# A nanobody against an OmpA family protein from Weeksellaceae

The target, an OmpA family protein or one domain of it: IKGMNSAKQYLVIGATDTRGSASYNKKLSQRRADAVVKYLVNKGVSTSMLVAEGRGKNDLKYPECDPATKCPEWKNEANRRVYFSEK

The starting nanobody: EVQLVESGGGLVQPGGSLRLSCAASGSIFGFAFMAWYRQAPGKGRELVAGILRGGPPVYADSVKGRFTISRDNAKNTLYLQMNSLRPEDTAVYYCAFIEFDIEQDRPEDYWGQGTLVTVSS

Predicted complex (target, then binder):
Amino acid sequence: IKGMNSAKQYLVIGATDTRGSASYNKKLSQRRADAVVKYLVNKGVSTSMLVAEGRGKNDLKYPECDPATKCPEWKNEANRRVYFSEK
Amino acid sequence: EVQLVESGGGLVQPGGSLRLSCAASGSIFGFAFMAWYRQAPGKGRELVAGILRGGPPVYADSVKGRFTISRDNAKNTLYLQMNSLRPEDTAVYYCAFIEFDIEQDRPEDYWGQGTLVTVSS
């Protein structure tokens, strides 16, 4: 019988600004999310609790920043993030 | 550099309660993961409870329903309320604060000195 906490999962979501190709950014954001998961697992968080997901440039906090040259750097910096969400 | 100081450990009988505190020298708001770990004699360090930024608390199966992690951002303090203590909870308890610098691909962690909890009749 499984414990109740083992059913709950959290996404570790990587996102980029719009510089570079979609393929490049998908891979970059996935690598960053994977690295965060790997580190947290090394620190004892269960692998079953975390799912890494790179979203590349398809998860902009400031969607008006496509292309990135339309925006000040602080908005592009905010688009470059790794964050957590309940699945 | 953030300095972490644990307190609240001690000797307690089985079934008793203790509240651990981890006082930080600076703001705790931005850390990605804030957690309590413990290390019993002859064993490795294990995660007890943690708070993911933007997520709910997480707990080791062995402490669910008995321990509660919480934080007070105004006091820059992380807490662990430990109820229904058992002899197997005997360990040195450490708080740890972890951040990720994604632009430098570098995790950084900060650890307290530890506080001893002994559960014995």

The site combined a target helix carrying V36, Y39, L40 and K43, the loop after it with G44 and V45, and neighboring strands bearing Y10, V82 and F84. The nanobody met this largely hydrophobic surface with all three CDRs and its framework residues Y37 and L47.

All structures and binding effects described here were computed, and none was measured. Numbering is sequential along each chain and follows no antibody scheme. Every replacement was in the binder, and each design was built on and compared with the template, meaning the best design up to that point.

## I102V/P107V

In CDR3, I102 lay against target R81 and V82, and P107 against target Y39. With I102V/P107V, the binder was predicted to bind about as well as before. V102 shifted to target R80, while V107 reached target A35 and V36 as well as Y39. Gains along the helix may have offset losses on the strand. The starting design remained the template.

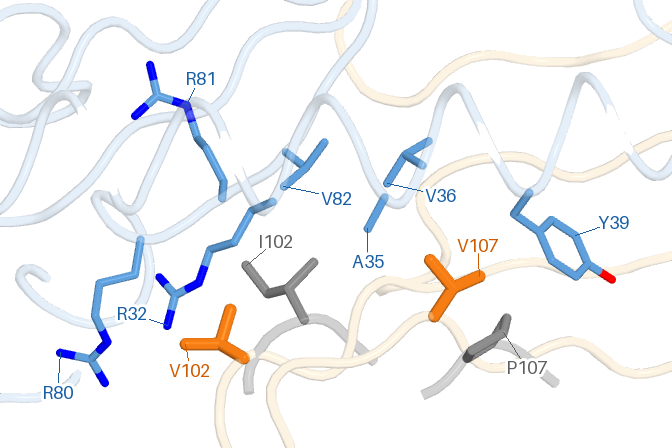
I102V/P107V near target A35, V36, Y39 and R80 to V82, with old side chains in gray, new ones in orange and target residues in blue. Each close-up shows one of several predicted models, with close polar atoms joined by dashes; the discussion ignores those that don't recur across predictions.

## F33I/L52I

F33 in CDR1 touched target L40 and V45, and L52 in CDR2 touched target Y10 and F84. Incorporating F33I/L52I reduced the predicted affinity, and the pair was dropped. The complex could not be modelled reliably, so its contacts were unknown. Isoleucine is hydrophobic but branches close to the backbone, and it may have fitted one or both positions poorly.

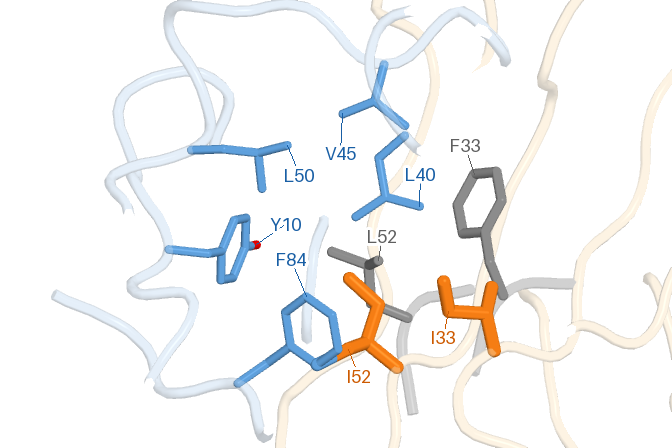
F33I/L52I with target Y10, L40, V45, L50 and F84.

## D105G/P107Y

In CDR3, D105 only grazed target R32, and P107 rested on target Y39. The D105G/P107Y mutant was expected to bind much as the template did. G105 made no lasting contact, Y107 stayed on Y39, and binder L52 picked up target L40. The larger ring had found no new partner, which may explain the tie. The template was retained.

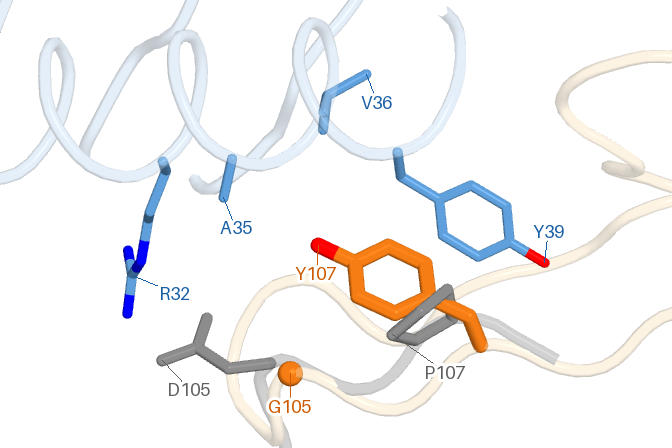
D105G/P107Y with target R32, A35, V36 and Y39.

## L52Y/E103Y

L52 contacted target Y10 and F84, while E103 in CDR3 formed a salt bridge with target R80 but also lay near the like-charged target E77. Set against the template, the L52Y/E103Y variant was a weaker binder in the prediction and was discarded. No dependable pose emerged. A hydroxyl in a nonpolar patch or the missing carboxylate could have been responsible.

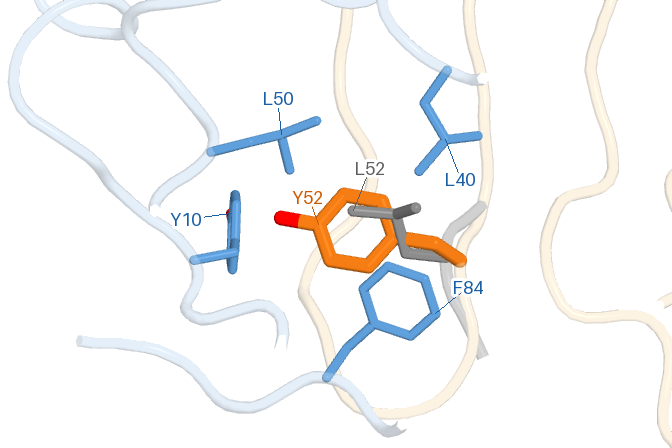
L52Y, laid onto the template's pose, with target Y10, L40, L50 and F84.

## L52S/D109R

Here the replacements fell on L52, beside target Y10 and F84, and on D109 in CDR3, which hydrogen-bonded to target Y39 and paired with target K43. With L52S/D109R, predicted binding ended up worse, and the template stood. The binder's placement was uncertain. Serine offers little hydrophobic surface, and arginine would face a positive lysine, so either change was a plausible cause.

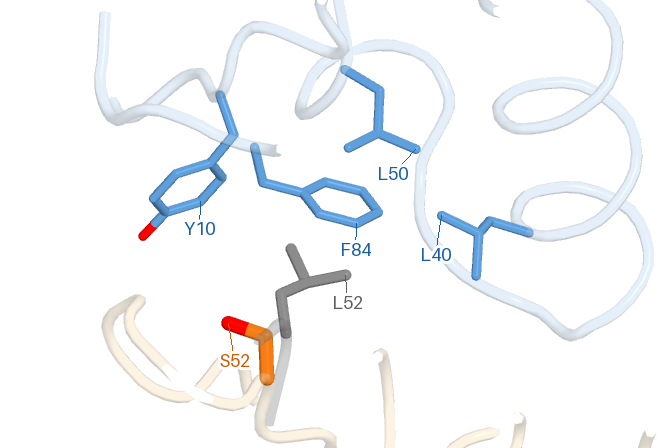
L52S, laid onto the template's pose, with target Y10, L40, L50 and F84.

## A32L/P56G

Binder A32 in CDR1 touched only target F84, and P56 in CDR2 lay on target Y10. Incorporating A32L/P56G greatly boosted the predicted affinity, and this design became the template.

L32 spanned target V36, V82 and F84, whereas G56 scarcely met Y10. Binder F100 gained target V82, although I102 lost it and E103 gave up its salt bridge. Leucine probably filled space between helix and strand that alanine had left open. Glycine may also have relaxed CDR2, and the two effects were not separated.

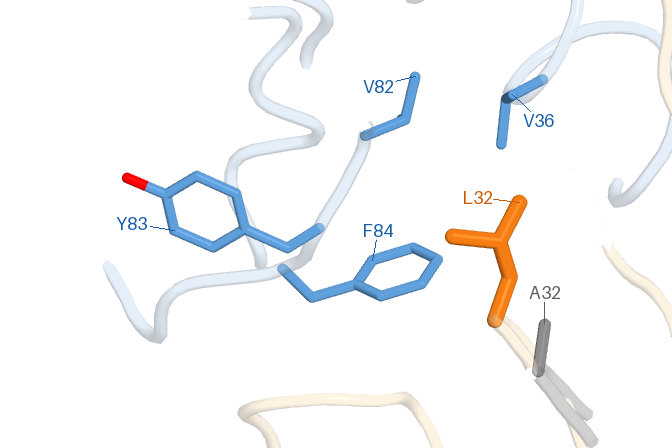
A32L with target V36, V82, Y83 and F84.

## L52F/F100E

L52 still touched target Y10 and F84, and F100 in CDR3 now lay against target R32, V36 and V82. The L52F/F100E mutant was expected to bind far less avidly than the template and was not kept.

F52 added target V45 and L50 to its partners, and binder R53 gained a hydrogen bond to the backbone of target V82. E100, however, retained only V82. Exchanging a ring for a charge on this nonpolar surface probably outweighed any benefit in CDR2.

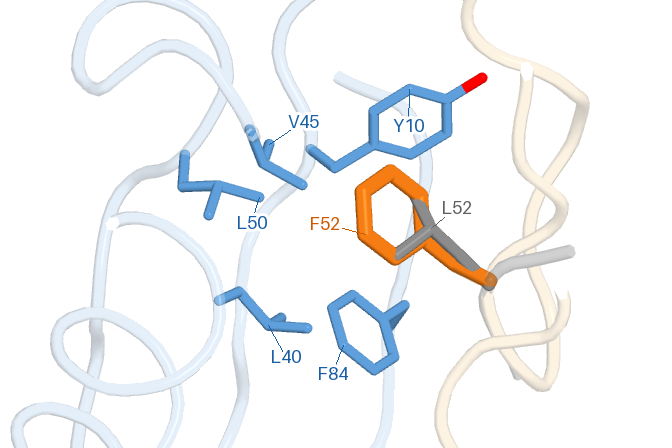
L52F with target Y10, L40, V45, L50 and F84.

## L32K/G56N

Binder L32 sat among target V36, V82 and F84, while G56 brushed target Y10. Relative to the template, the L32K/G56N variant was computed to be a much weaker binder, so it was set aside. It yielded no trustworthy pose. Burying lysine's charge among hydrophobic side chains would be costly, though asparagine might also have restricted the CDR2 backbone.

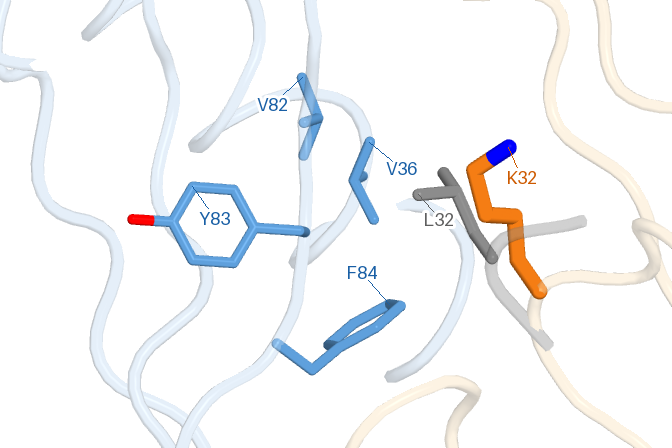
L32K with target V36, V82, Y83 and F84.

## L32V/F100D

Binder L32 and F100 both touched target V36 and V82, with L32 also on target F84 and F100 on target R32. With L32V/F100D, the binder was predicted to bind far worse, leaving the template unchanged.

V32 reached only V82, and D100 placed a carboxylate against V36 and V82. New contacts from binder L47 and V58 to target M4 evidently did not compensate. Shortening one side chain and charging its neighbor probably undermined the same hydrophobic cluster.

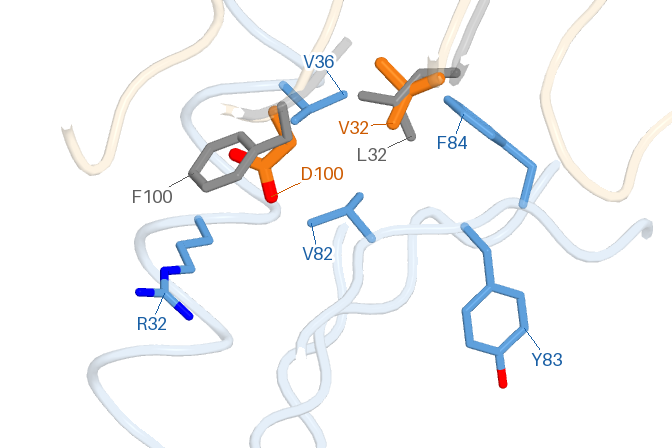
L32V/F100D with target R32, V36, V82, Y83 and F84.

## F33Y/D105R

F33 rested on target L40 and V45, and in this template D105 formed a salt bridge with target R32. Incorporating F33Y/D105R lowered the predicted affinity, and neither replacement was carried forward.

Y33 kept the same partners. R105 touched target A35, but the salt bridge was gone and its charge lay close to target R31. Binder L32 and F100 also lost target V82. Charge reversal beside an arginine-rich stretch was a likely cause, although the added hydroxyl could have contributed.

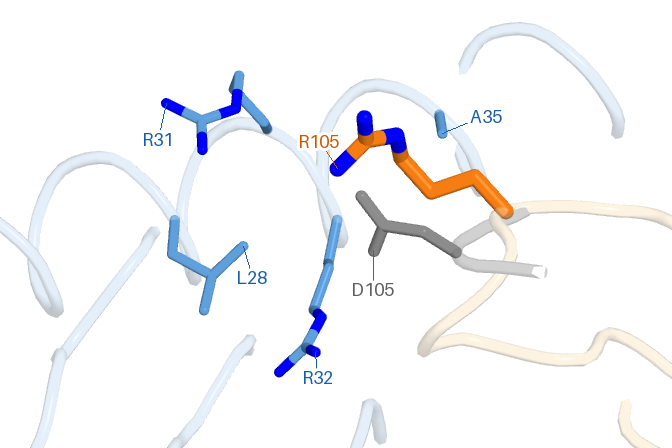
D105R with target L28, R31, R32 and A35.

## L52F/P107F

L52 lay on target Y10 and F84, and P107 now covered target A35, V36 and Y39. The L52F/P107F mutant was expected to bind far more avidly than the template, and it took over that role.

F52 extended across target Y10, L40, V45, L50 and F84, while F107 covered the same helical patch as proline had. Binder R53 hydrogen-bonded to the backbone of target V82, and the backbone of binder I102 to target R32, although binder L32 lost V82. Both rings plausibly buried more nonpolar surface, but their shares were unresolved. The result also suggested that F100E had been the liability in L52F/F100E.

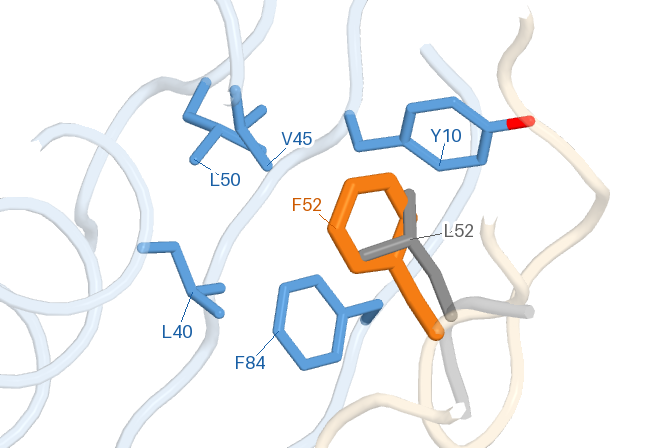
L52F with target Y10, L40, V45, L50 and F84.

## F52Y/I102A

F52 occupied the patch formed by target Y10, L40, V45, L50 and F84. I102 lay against target R32 and R81, with its backbone hydrogen-bonded to R32. Compared with the template, the F52Y/I102A variant was a weaker binder in the model and was dropped.

Y52 kept all of phenylalanine's partners, and A102 kept the hydrogen bond but lost the side-chain packing. That loss, or the cost of burying a hydroxyl, could explain the decline.

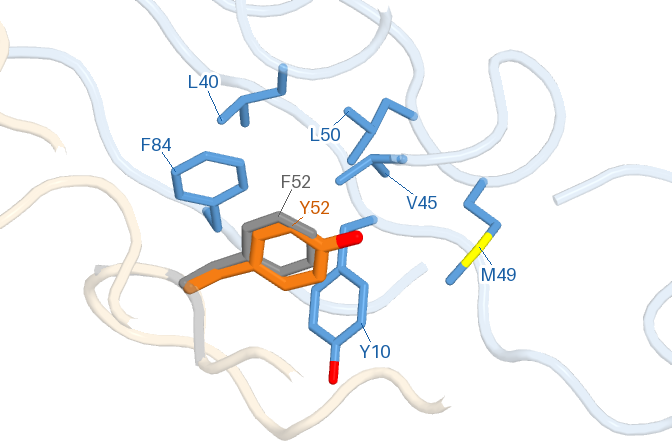
F52Y with target Y10, L40, V45, M49, L50 and F84.

## F100I/D109Y

F100 touched target V36 and V82, while D109 lay against target Y39, hydrogen-bonded to it and formed a salt bridge with target K43. With F100I/D109Y, predicted binding ended up worse, and the template was retained.

I100 only skimmed V36, and Y109 leaned on K43 without either polar interaction. Hydrophobicity alone seemed insufficient to preserve the contacts at position 100, but either replacement could have caused the drop.

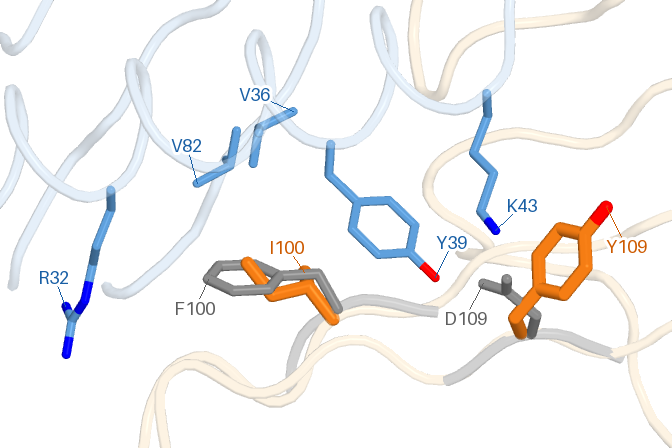
F100I/D109Y with target R32, V36, Y39, K43 and V82.

## R53S/I102V

R53 in CDR2 touched target F84 and hydrogen-bonded to the backbone at target V82 and F84. I102 lay on target R32 and R81. Incorporating R53S/I102V left the predicted affinity essentially unaltered, so the template stayed.

S53 kept the F84 contact without the hydrogen bonds. V102 preserved isoleucine's interactions and added target R80. Either those bonds were worth little, perhaps because water competes for them, or valine made up the difference.

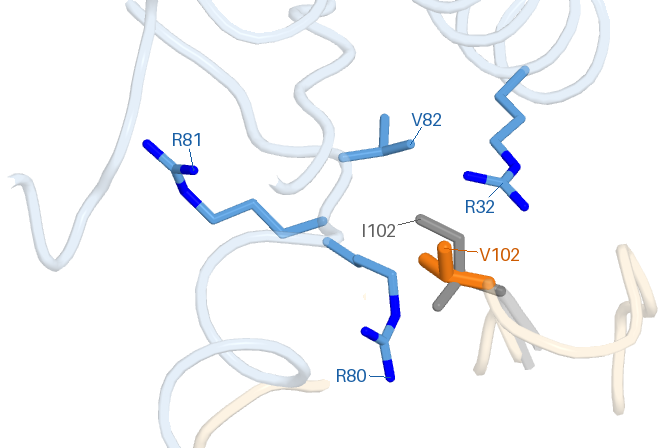
I102V with target R32, R80, R81 and V82.

## F107Y/D109Y

F107 covered target A35, V36 and Y39, and D109 engaged target Y39 and K43. The F107Y/D109Y mutant was expected to bind much less avidly than the template and was discarded. Its pose could not be assigned with confidence.

Tyrosine at 107 had been tolerated in an earlier template, whereas each design lacking D109 had fared worse. This pointed tentatively to the lost aspartate, although two nearby tyrosines might also have crowded the helix.

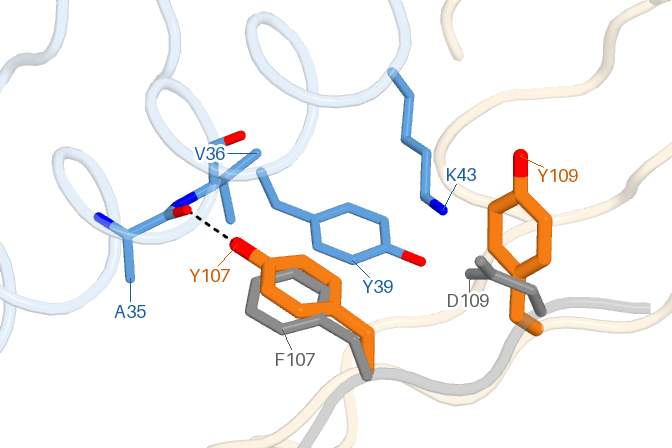
F107Y/D109Y with target A35, V36, Y39 and K43.

## V58N/I102V

V58 in CDR2 touched target Y10 and M49, and I102 touched target R32 and R81. Set against the template, the V58N/I102V variant was predicted to be an equivalent binder and did not displace it.

N58 kept valine's partners, hydrogen-bonded to Y10 and reached target M4, while V102 again added target R80. Binder framework residues R45 to L47 met target K2, and binder Y37 lost its packing on target K43. The added contacts, possibly too peripheral to matter, brought no predicted gain.

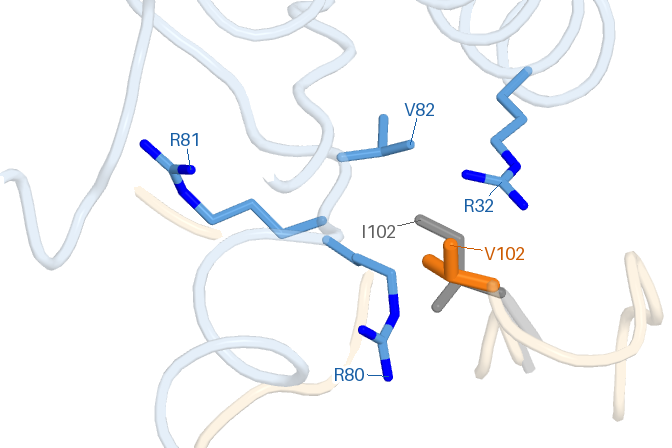
I102V with target R32, R80, R81 and V82.

## The design carrying A32L/L52F/P56G/P107F

The best design overall combined A32L/P56G with L52F/P107F. It was predicted to bind far better than the starting nanobody, and its interface was modelled with confidence.

Its sequence: EVQLVESGGGLVQPGGSLRLSCAASGSIFGFLFMAWYRQAPGKGRELVAGIFRGGGPVYADSVKGRFTISRDNAKNTLYLQMNSLRPEDTAVYYCAFIEFDIEQDRFEDYWGQGTLVTVSS

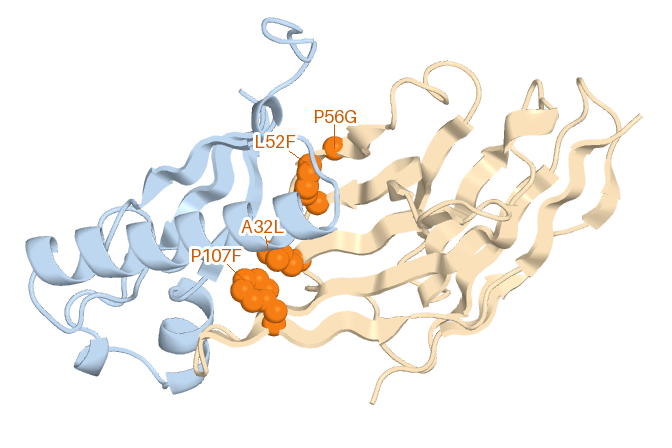
The whole final complex, with the target in pale blue, the binder in pale orange and the side chains that differ from the start as orange spheres.

## What the target favored

The predictions favored broad hydrophobic coverage of the target's helix and adjoining strands. Binder L32 bridged target V36 and F84, F33 covered L40 and V45, F52 filled the patch from Y10 to L50 and F84, F100 joined V36 to V82, and F107 lay along A35, V36 and Y39. Leucine at 32 and phenylalanine at the other positions were preferred, with glycine accompanying them at 56.

Around this core, the predictions favored acidic residues facing the target's basic ones, most consistently binder D109 against K43, and also D105 against R32. Binder position 102 accepted isoleucine or valine, and positions 53 and 58 tolerated small polar residues.

The changes to avoid were charges or shorter side chains at binder positions 32 and 100, arginine at 105 or 109, and loss of D109. Tyrosine in place of the core phenylalanines also appeared only in designs predicted to be weaker. Because replacements always came in pairs, these preferences remained inferences about the individual positions.